Redesigning a minibinder for a Stenotrophomonas dioxygenase

The surface covered by our 68-residue binder consists of an exposed strand edge, neighboring hydrophobic side chains, and a rim of loops and helices bearing charged residues. It belongs to a 2OG-Fe dioxygenase family protein from Stenotrophomonas. All structures and outcomes here are computed rather than measured, and real binding may differ.

Target sequence: MAIPAAASDALPASDAPPTLPAQHCLGHPLPPARQRGPWPQLFKLDQLGLSSRLLDTLAAHSDALCWDTYDVAQRRRRLIKRHHGILQAPVRTLLDRWDGSEQDPAWLLLLDALPSMLRAAVLRVAPHRRRALRKYGLDRVAPACWNVQPLDDPHFEQPASGDRAPRRTFALLPTALACDADLLRLLAGIAETVHERCGATRLAISLHQMLTLARPHCMAEPAPEGVHQDGADYIVSALVIRRHNIGGGNSRVYHGRGGRLLLSHTLAEGQGLFQPDAGSPLWHEVTAIHADNDAGGERMILGLDIHVLPAGAA

Starting binder: MSDSDDADELKKEALEYAEDIAENFPKYSNYRGDKNAIEEIRVYYFDPDGEEKAYVVIFQGKNAKIIQ

This is the structural model for those sequences.
Amino acid sequence: MAIPAAASDALPASDAPPTLPAQHCLGHPLPPARQRGPWPQLFKLDQLGLSSRLLDTLAAHSDALCWDTYDVAQRRRRLIKRHHGILQAPVRTLLDRWDGSEQDPAWLLLLDALPSMLRAAVLRVAPHRRRALRKYGLDRVAPACWNVQPLDDPHFEQPASGDRAPRRTFALLPTALACDADLLRLLAGIAETVHERCGATRLAISLHQMLTLARPHCMAEPAPEGVHQDGADYIVSALVIRRHNIGGGNSRVYHGRGGRLLLSHTLAEGQGLFQPDAGSPLWHEVTAIHADNDAGGERMILGLDIHVLPAGAA
Amino acid sequence: MSDSDDADELKKEALEYAEDIAENFPKYSNYRGDKNAIEEIRVYYFDPDGEEKAYVVIFQGKNAKIIQ
Repeated sequence: MAIPAAASDALPASDAPPTLPAQHCLGHPLPPARQRGPWPQLFKLDQLGLSSRLLDTLAAHSDALCWDTYDVAQRRRRLIKRHHGILQAPVRTLLDRWDGSEQDPAWLLLLDALPSMLRAAVLRVAPHRRRALRKYGLDRVAPACWNVQPLDDPHFEQPASGDRAPRRTFALLPTALACDADLLRLLAGIAETVHERCGATRLAISLHQMLTLARPHCMAEPAPEGVHQDGADYIVSALVIRRHNIGGGNSRVYHGRGGRLLLSHTLAEGQGLFQPDAGSPLWHEVTAIHADNDAGGERMILGLDIHVLPAGAA
Repeated sequence: MSDSDDADELKKEALEYAEDIAENFPKYSNYRGDKNAIEEIRVYYFDPDGEEKAYVVIFQGKNAKIIQ
């Protein structure tokens, strides 16, 4: 008779690392928006008072980025769904139940139920994105001055959208990067920009460092969702850290889902896009990348999801 | 009013946005890039016939111009 595993109390997240210290940072905001309409704001890093040092620091720690298994699951679901019209009802049921992981018991049942050619294609889906997450709490303590608190929470939640999992867990950005003075100044500068837009004095920011790898002769999708919103109040959809040996990666901003294109630009290193997100008319995508030659290529970005929090509660 | 009045307003807004980019974006450094590289930013609107049109902001170094 097997003894059941101990309750969750016996396997708690008790080994969570200590909270990193908060720091006070002066934020140099982006220039004020001049347009009345719902336009995204293109920016260069030095408009925030920052130099290429930040980009070099982030690029040097790319080994801390872990494979995004959620990306693999999303691409596998899409592949199976493209053939759903010829699949029997039990496969459709298993696909709906499958959480996307290879650890889900539904996975082996799903594989067994697929036609052999489709099964082989599904198994060949390889990861092409690596990422890390760091959450921050920000409180405005004086004009342009923010208390910036790194957090150890590895969980990321978004509204469900297509095949995107609403709850994901990622490796944390390492301590050296999470506390880097220029990174904190970036966050404070964006926070002050948000304050100038809406008066916010408390923010939650989820910072993503993401690397998309283009294998030779293959396309890679930095954002497999297509045209989407991320579910935050404001975003930096990308600040490009590095573009190496690639074409594509064109940022597009639309008015309305599936609506009018407003802006198209291939962001160079040190360029980014800041915009309101959920509740705004702005939707966005980035096109696939491809390698320019047989060496392969890469695109590395920082992404920010910014949530405005109620004032007053300490 | 007519669809053409709405389209004229969209065209005006797109041009103002393109002009703001052309005036301000070249003032700031490109990171590591070739200072002589040509960059394009496309700002879209729809004309009265519903056709997608763009103002293309072209940069080379600190020089910028807008074409259509």

Each mutant is built on and compared with the reference, the best design so far. Mutations are always in the binder, and the residues they touch are the target's.

We begin with E13L, E16D, Y28F and F46L. On the binder's helix, E13 rests on target W39 and E16 grazes Q35; loop residue Y28 lies against target K44, D46 and Q47, and strand residue F46 against R260. The predicted binding verdict is strongly unfavorable. D16 gains a salt bridge to target R34, but F28 no longer touches target D46. That loss may contribute, although four simultaneous changes leave the cause open.

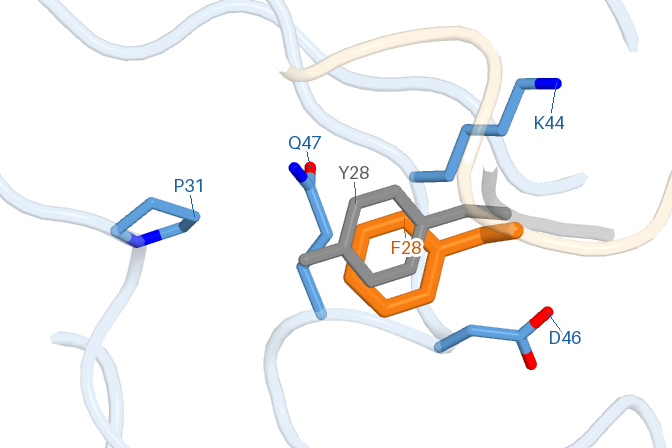
Y28F near target K44, D46 and Q47, with the old side chain gray, the new one orange and target residues blue. Dashes in these pictures mark polar contacts in a single prediction; the description keeps to bonds found in a majority of the models.

Next come A14F, E23A, Y31A and E40P. A14 brushes target W39, E23 pairs with target R34, Y31 covers target S52 and L55, and the E40 backbone hydrogen-bonds to target H265. This set is predicted to underperform the reference by far. No reliable pose emerges, so we can only suspect that proline disturbs the strand or that the alanines remove useful contacts.

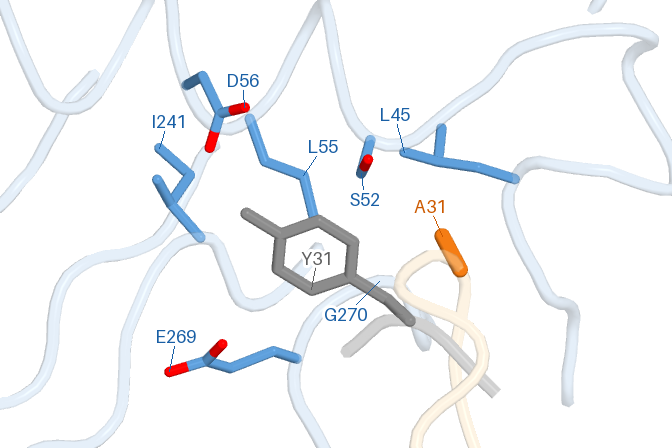
Y31A beside target S52, L55 and D56.

Y28H and I41T alter the loop tyrosine over target K44, D46 and Q47, and a strand isoleucine touching target L42 and H265. This mutant is expected to bind more strongly, and it becomes the reference. H28 keeps the tyrosine's contacts and adds a hydrogen bond to target D46, while T41 hydrogen-bonds to target H265 and leans on L263. Giving polar target residues a partner probably helps, though neither mutation is tested alone.

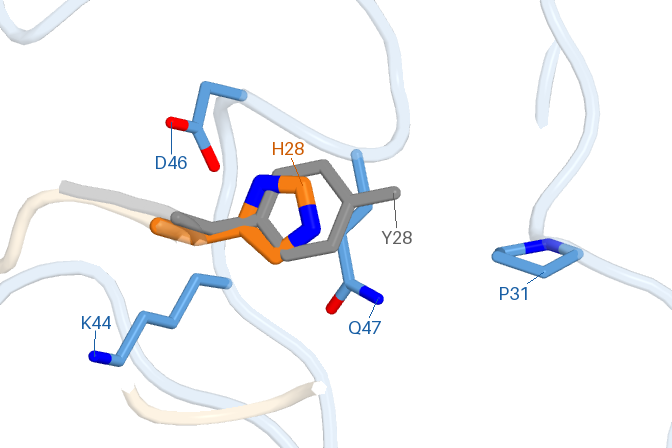
Y28H beside target K44, D46 and Q47.

Now take E40W and E52Q. E40 makes its backbone bond to target H265, and E52, on the second strand, grazes target L261. In this model, the pair leaves the binder much worse at binding. Q52 remains marginal and W40 has no lasting contact, suggesting that the bulky indole unsettles the strand.

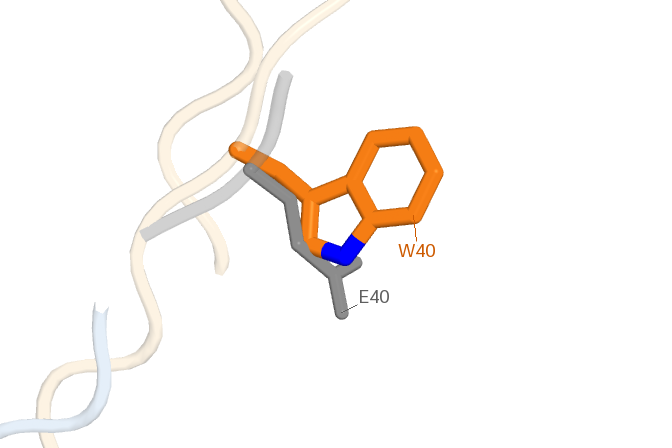
E40W, with no target residue close enough to draw.

Another mutant combines Y17I, I21Y, N24Q and E40T. Helix residue Y17 lies against target Q35, W39, P40 and L263 and hydrogen-bonds to the P40 backbone. I21 and N24 only skim the target, and E40 bonds to target H265. Engineered into the reference, these mutations greatly loosen predicted binding. T40 keeps its backbone bond and Y21 takes over the bond to target P40, but I17 reaches only Q35. Relocating the hydrogen bond apparently does not make up for the lost ring packing.

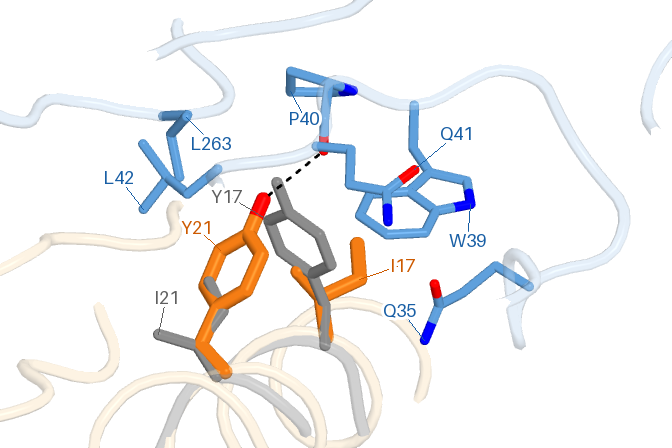
Y17I and I21Y near target Q35, W39, P40, L42 and L263.

Consider F25Y with the reversion T41I. F25 nestles among target L42, F43, K44 and Q271, with a backbone bond to K44, while T41 bonds to target H265. The computed verdict on binding is strongly unfavorable. Y25 gains a hydrogen bond to target Q271 but loses the one to K44, and I41 has no hydroxyl to offer target H265. Either loss could matter.

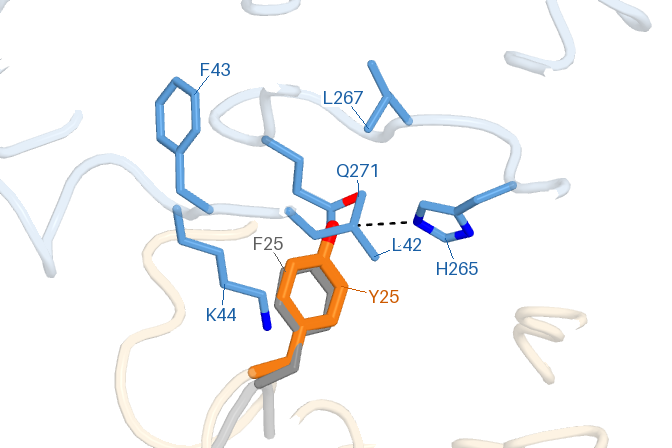
F25Y among target L42, F43, K44 and Q271.

With Y44F and E52N we return to the strands. Y44 lies along target L261 to L263, pairs backbones with L262 and hydrogen-bonds to S264; E52 brushes target L261. In predicted standing, the pair falls far below the reference. F44 keeps the backbone pairing but loses the bond to target S264, and N52 makes no stable contact. The tyrosine hydroxyl may therefore be valuable, though position 52 could share the blame.

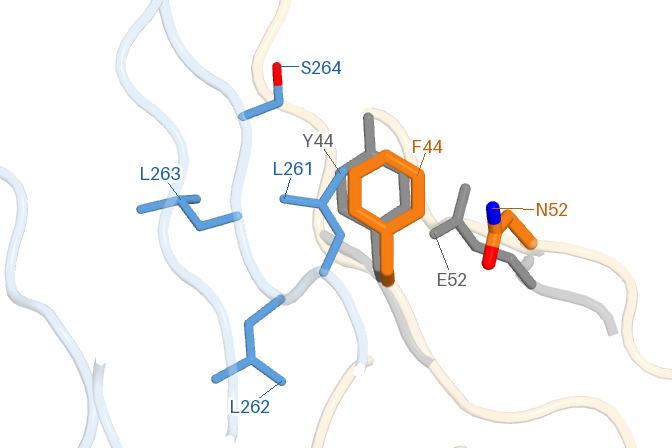
Y44F and E52N beside target L261, L262, L263 and S264.

The next set is F25E, T41I, R42D and E52Q. It changes the ring beside target L42 and F43, the threonine at target H265, the arginine pairing backbones with target S264, and the glutamate near target L261. The mutant is expected to bind far more weakly. Its placement is too uncertain to assign contacts, but putting a carboxylate on a largely hydrophobic patch is plausibly costly.

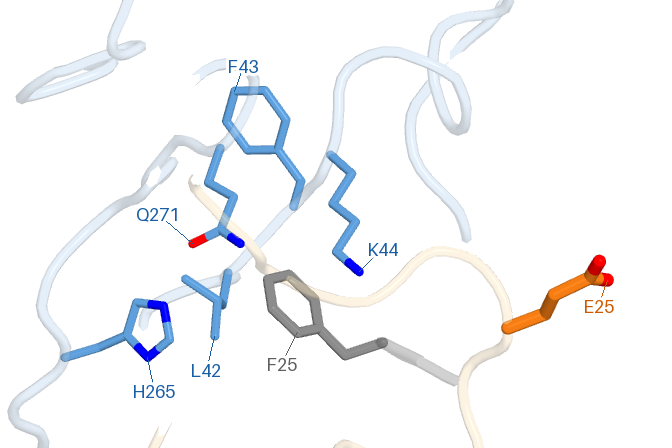
F25E laid onto the earlier design's pose, near target L42, F43, K44 and Q271.

H28S and N30T both fall in the loop, where H28 spans target K44, D46 and Q47, and N30 hydrogen-bonds to target K44 and Q271. In this model, they appear to leave the binder worse at binding. S28 still bonds to target D46 but packs only against K44, and T30 holds no steady contact. Serine seems too small to cover this patch, and threonine probably lacks the reach of the asparagine amide.

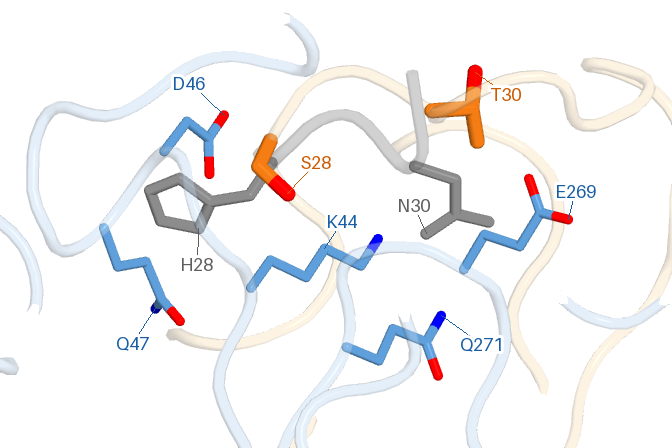
H28S and N30T near target K44, D46, Q47 and Q271.

Turn to F25M, S29Y, E39A and F46Q. F25 occupies the patch around target L42, the S29 backbone bonds to target D46, E39 bonds to target Q271, and F46 rests on target R260. Built into the reference, the mutations loosen predicted binding. Q46 still touches target R260, but M25 and A39 both lose Q271, and Y29 trades the D46 bond for packing against target A268. The thinner hydrogen-bond network is a likely cause.

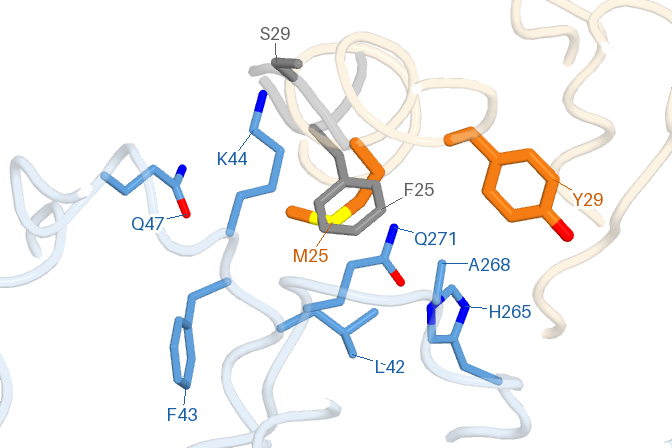
F25M and S29Y near target L42, F43, K44, A268 and Q271.

Next are S29R, Y31N, E39D and R42L. S29 bonds to target D46, Y31 contacts target L50, S51 and S52, E39 bonds to target Q271, and R42 pairs with target S264. Looking at this set, the modelled binding verdict is strongly unfavorable. The binder shifts: L42 keeps its backbone pairing, but R29 and N31 disengage and D39 merely grazes target T266. The loop has probably lost its footing.

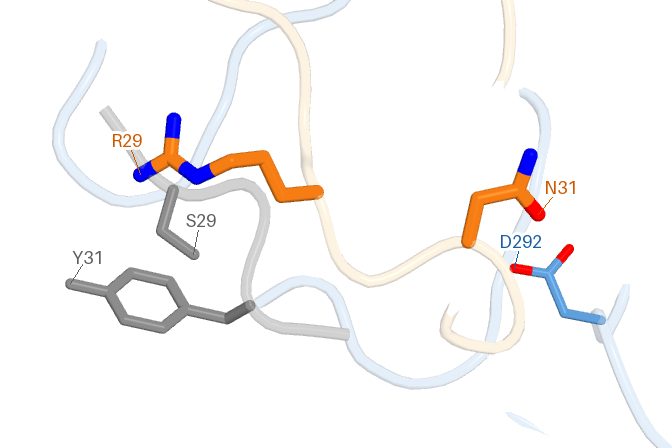
Y31N and S29R, with the old binder laid onto the new pose and target D292 drawn.

In S2I, K12R, S29P and F46I, the first two positions have no stable target contact, while S29 bonds through its backbone to target D46 and F46 meets target R260. This set is predicted to outperform the reference, and all four mutations are carried forward. I2 and R12 stay off the interface, P29 now packs against target D46, and both I46 and binder L10 touch target R260. Proline may stiffen the loop in a suitable shape, but its contribution is not isolated.

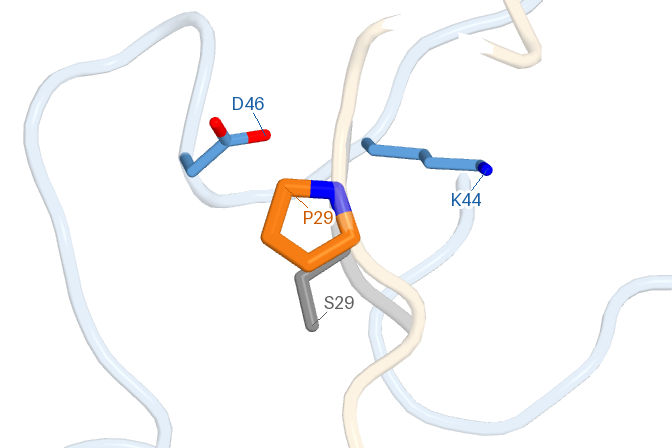
S29P beside target K44 and D46.

L10Q and Y17F change the helix, where L10 touches target R260 and Y17 covers target Q35, W39 and P40, bonding to the P40 backbone. We expect much weaker binding from this mutant. Q10 hydrogen-bonds to target R260, while F17 stays on target W39 and P40 without the hydrogen bond. The missing hydroxyl is a plausible cause, as is the lost leucine packing.

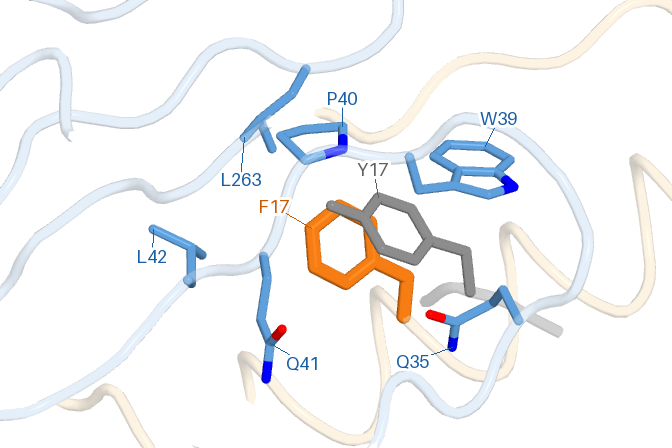
Y17F near target Q35, W39, P40 and L263.

Now consider E13Q, F25Y, N30Q and Y31K. E13 skims target W39, F25 sits by target L42 and F43, and N30 bridges target K44 and Q271. Y31 lies on target S52, L55 and E269 and bonds to D56. In this model, the binder comes out far worse at binding. Q13 meets target W39 and Y25 adds a bond to target Q271, so their contacts do not explain the drop. The loop is a likelier source, since Q30 loses both hydrogen bonds and K31 retains only target E269.

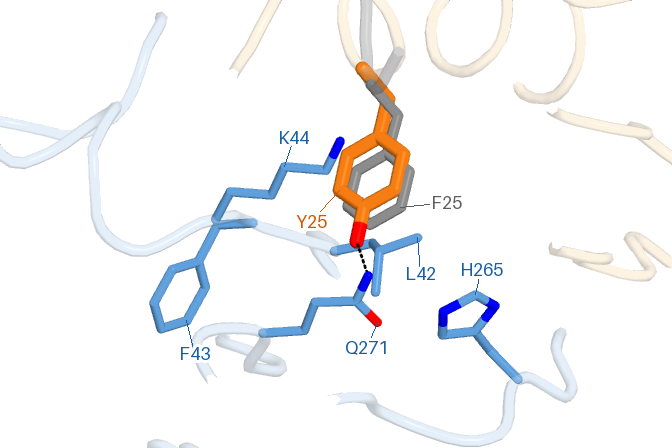
F25Y beside target L42, F43, K44, H265 and Q271.

F25L and Y31K replace the ring beside target L42, F43 and K44 and the ring over target S52 and L55. Introduced into the reference, they sharply loosen computed binding. The binder moves, L25 loses target K44, K31 only brushes target E269, and H28 gives up its hydrogen bonds. The two aromatic residues may brace the loop between them.

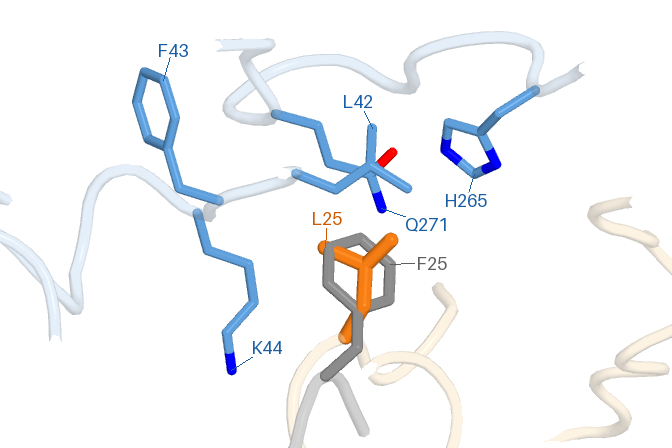
F25L near target L42, F43, K44 and Q271.

The best design overall carries S2I, K12R, Y28H, S29P, I41T and F46I. It is predicted to bind far better than the starting binder, with a confidently modelled interface.

Final binder: MIDSDDADELKREALEYAEDIAENFPKHPNYRGDKNAIEETRVYYIDPDGEEKAYVVIFQGKNAKIIQ

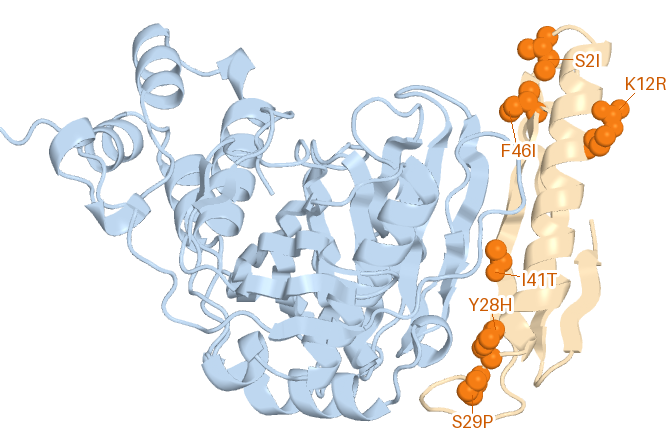
The final complex, with the target pale blue, the binder pale orange and side chains that differ from the start as orange spheres.

What does this target want? Since mutations always came in groups, preferences at single positions are inferences. The predictions favor a binder strand whose backbone, at positions 40, 42 and 44, bonds to target H265, S264 and L262. Along it they favor a small hydroxyl side chain at 41 and tyrosine at 44, with hydrophobic residues at 46 and helix position 10 against target R260. On the helix they also favor tyrosine at 17, supplying both a ring and a bond to the target P40 backbone, and phenylalanine at 25 against target L42, F43 and K44.

In the binder's loop, the predictions favor histidine at 28 and proline at 29 beside target D46, asparagine at 30 between target K44 and Q271, and tyrosine at 31 against the target helix. They disfavor sets that replace F25, strip the hydroxyl from Y17 or Y44, remove the ring at 31, or put proline or tryptophan at 40. An added hydrogen bond or salt bridge is no guarantee of a predicted gain when it comes at the expense of these contacts.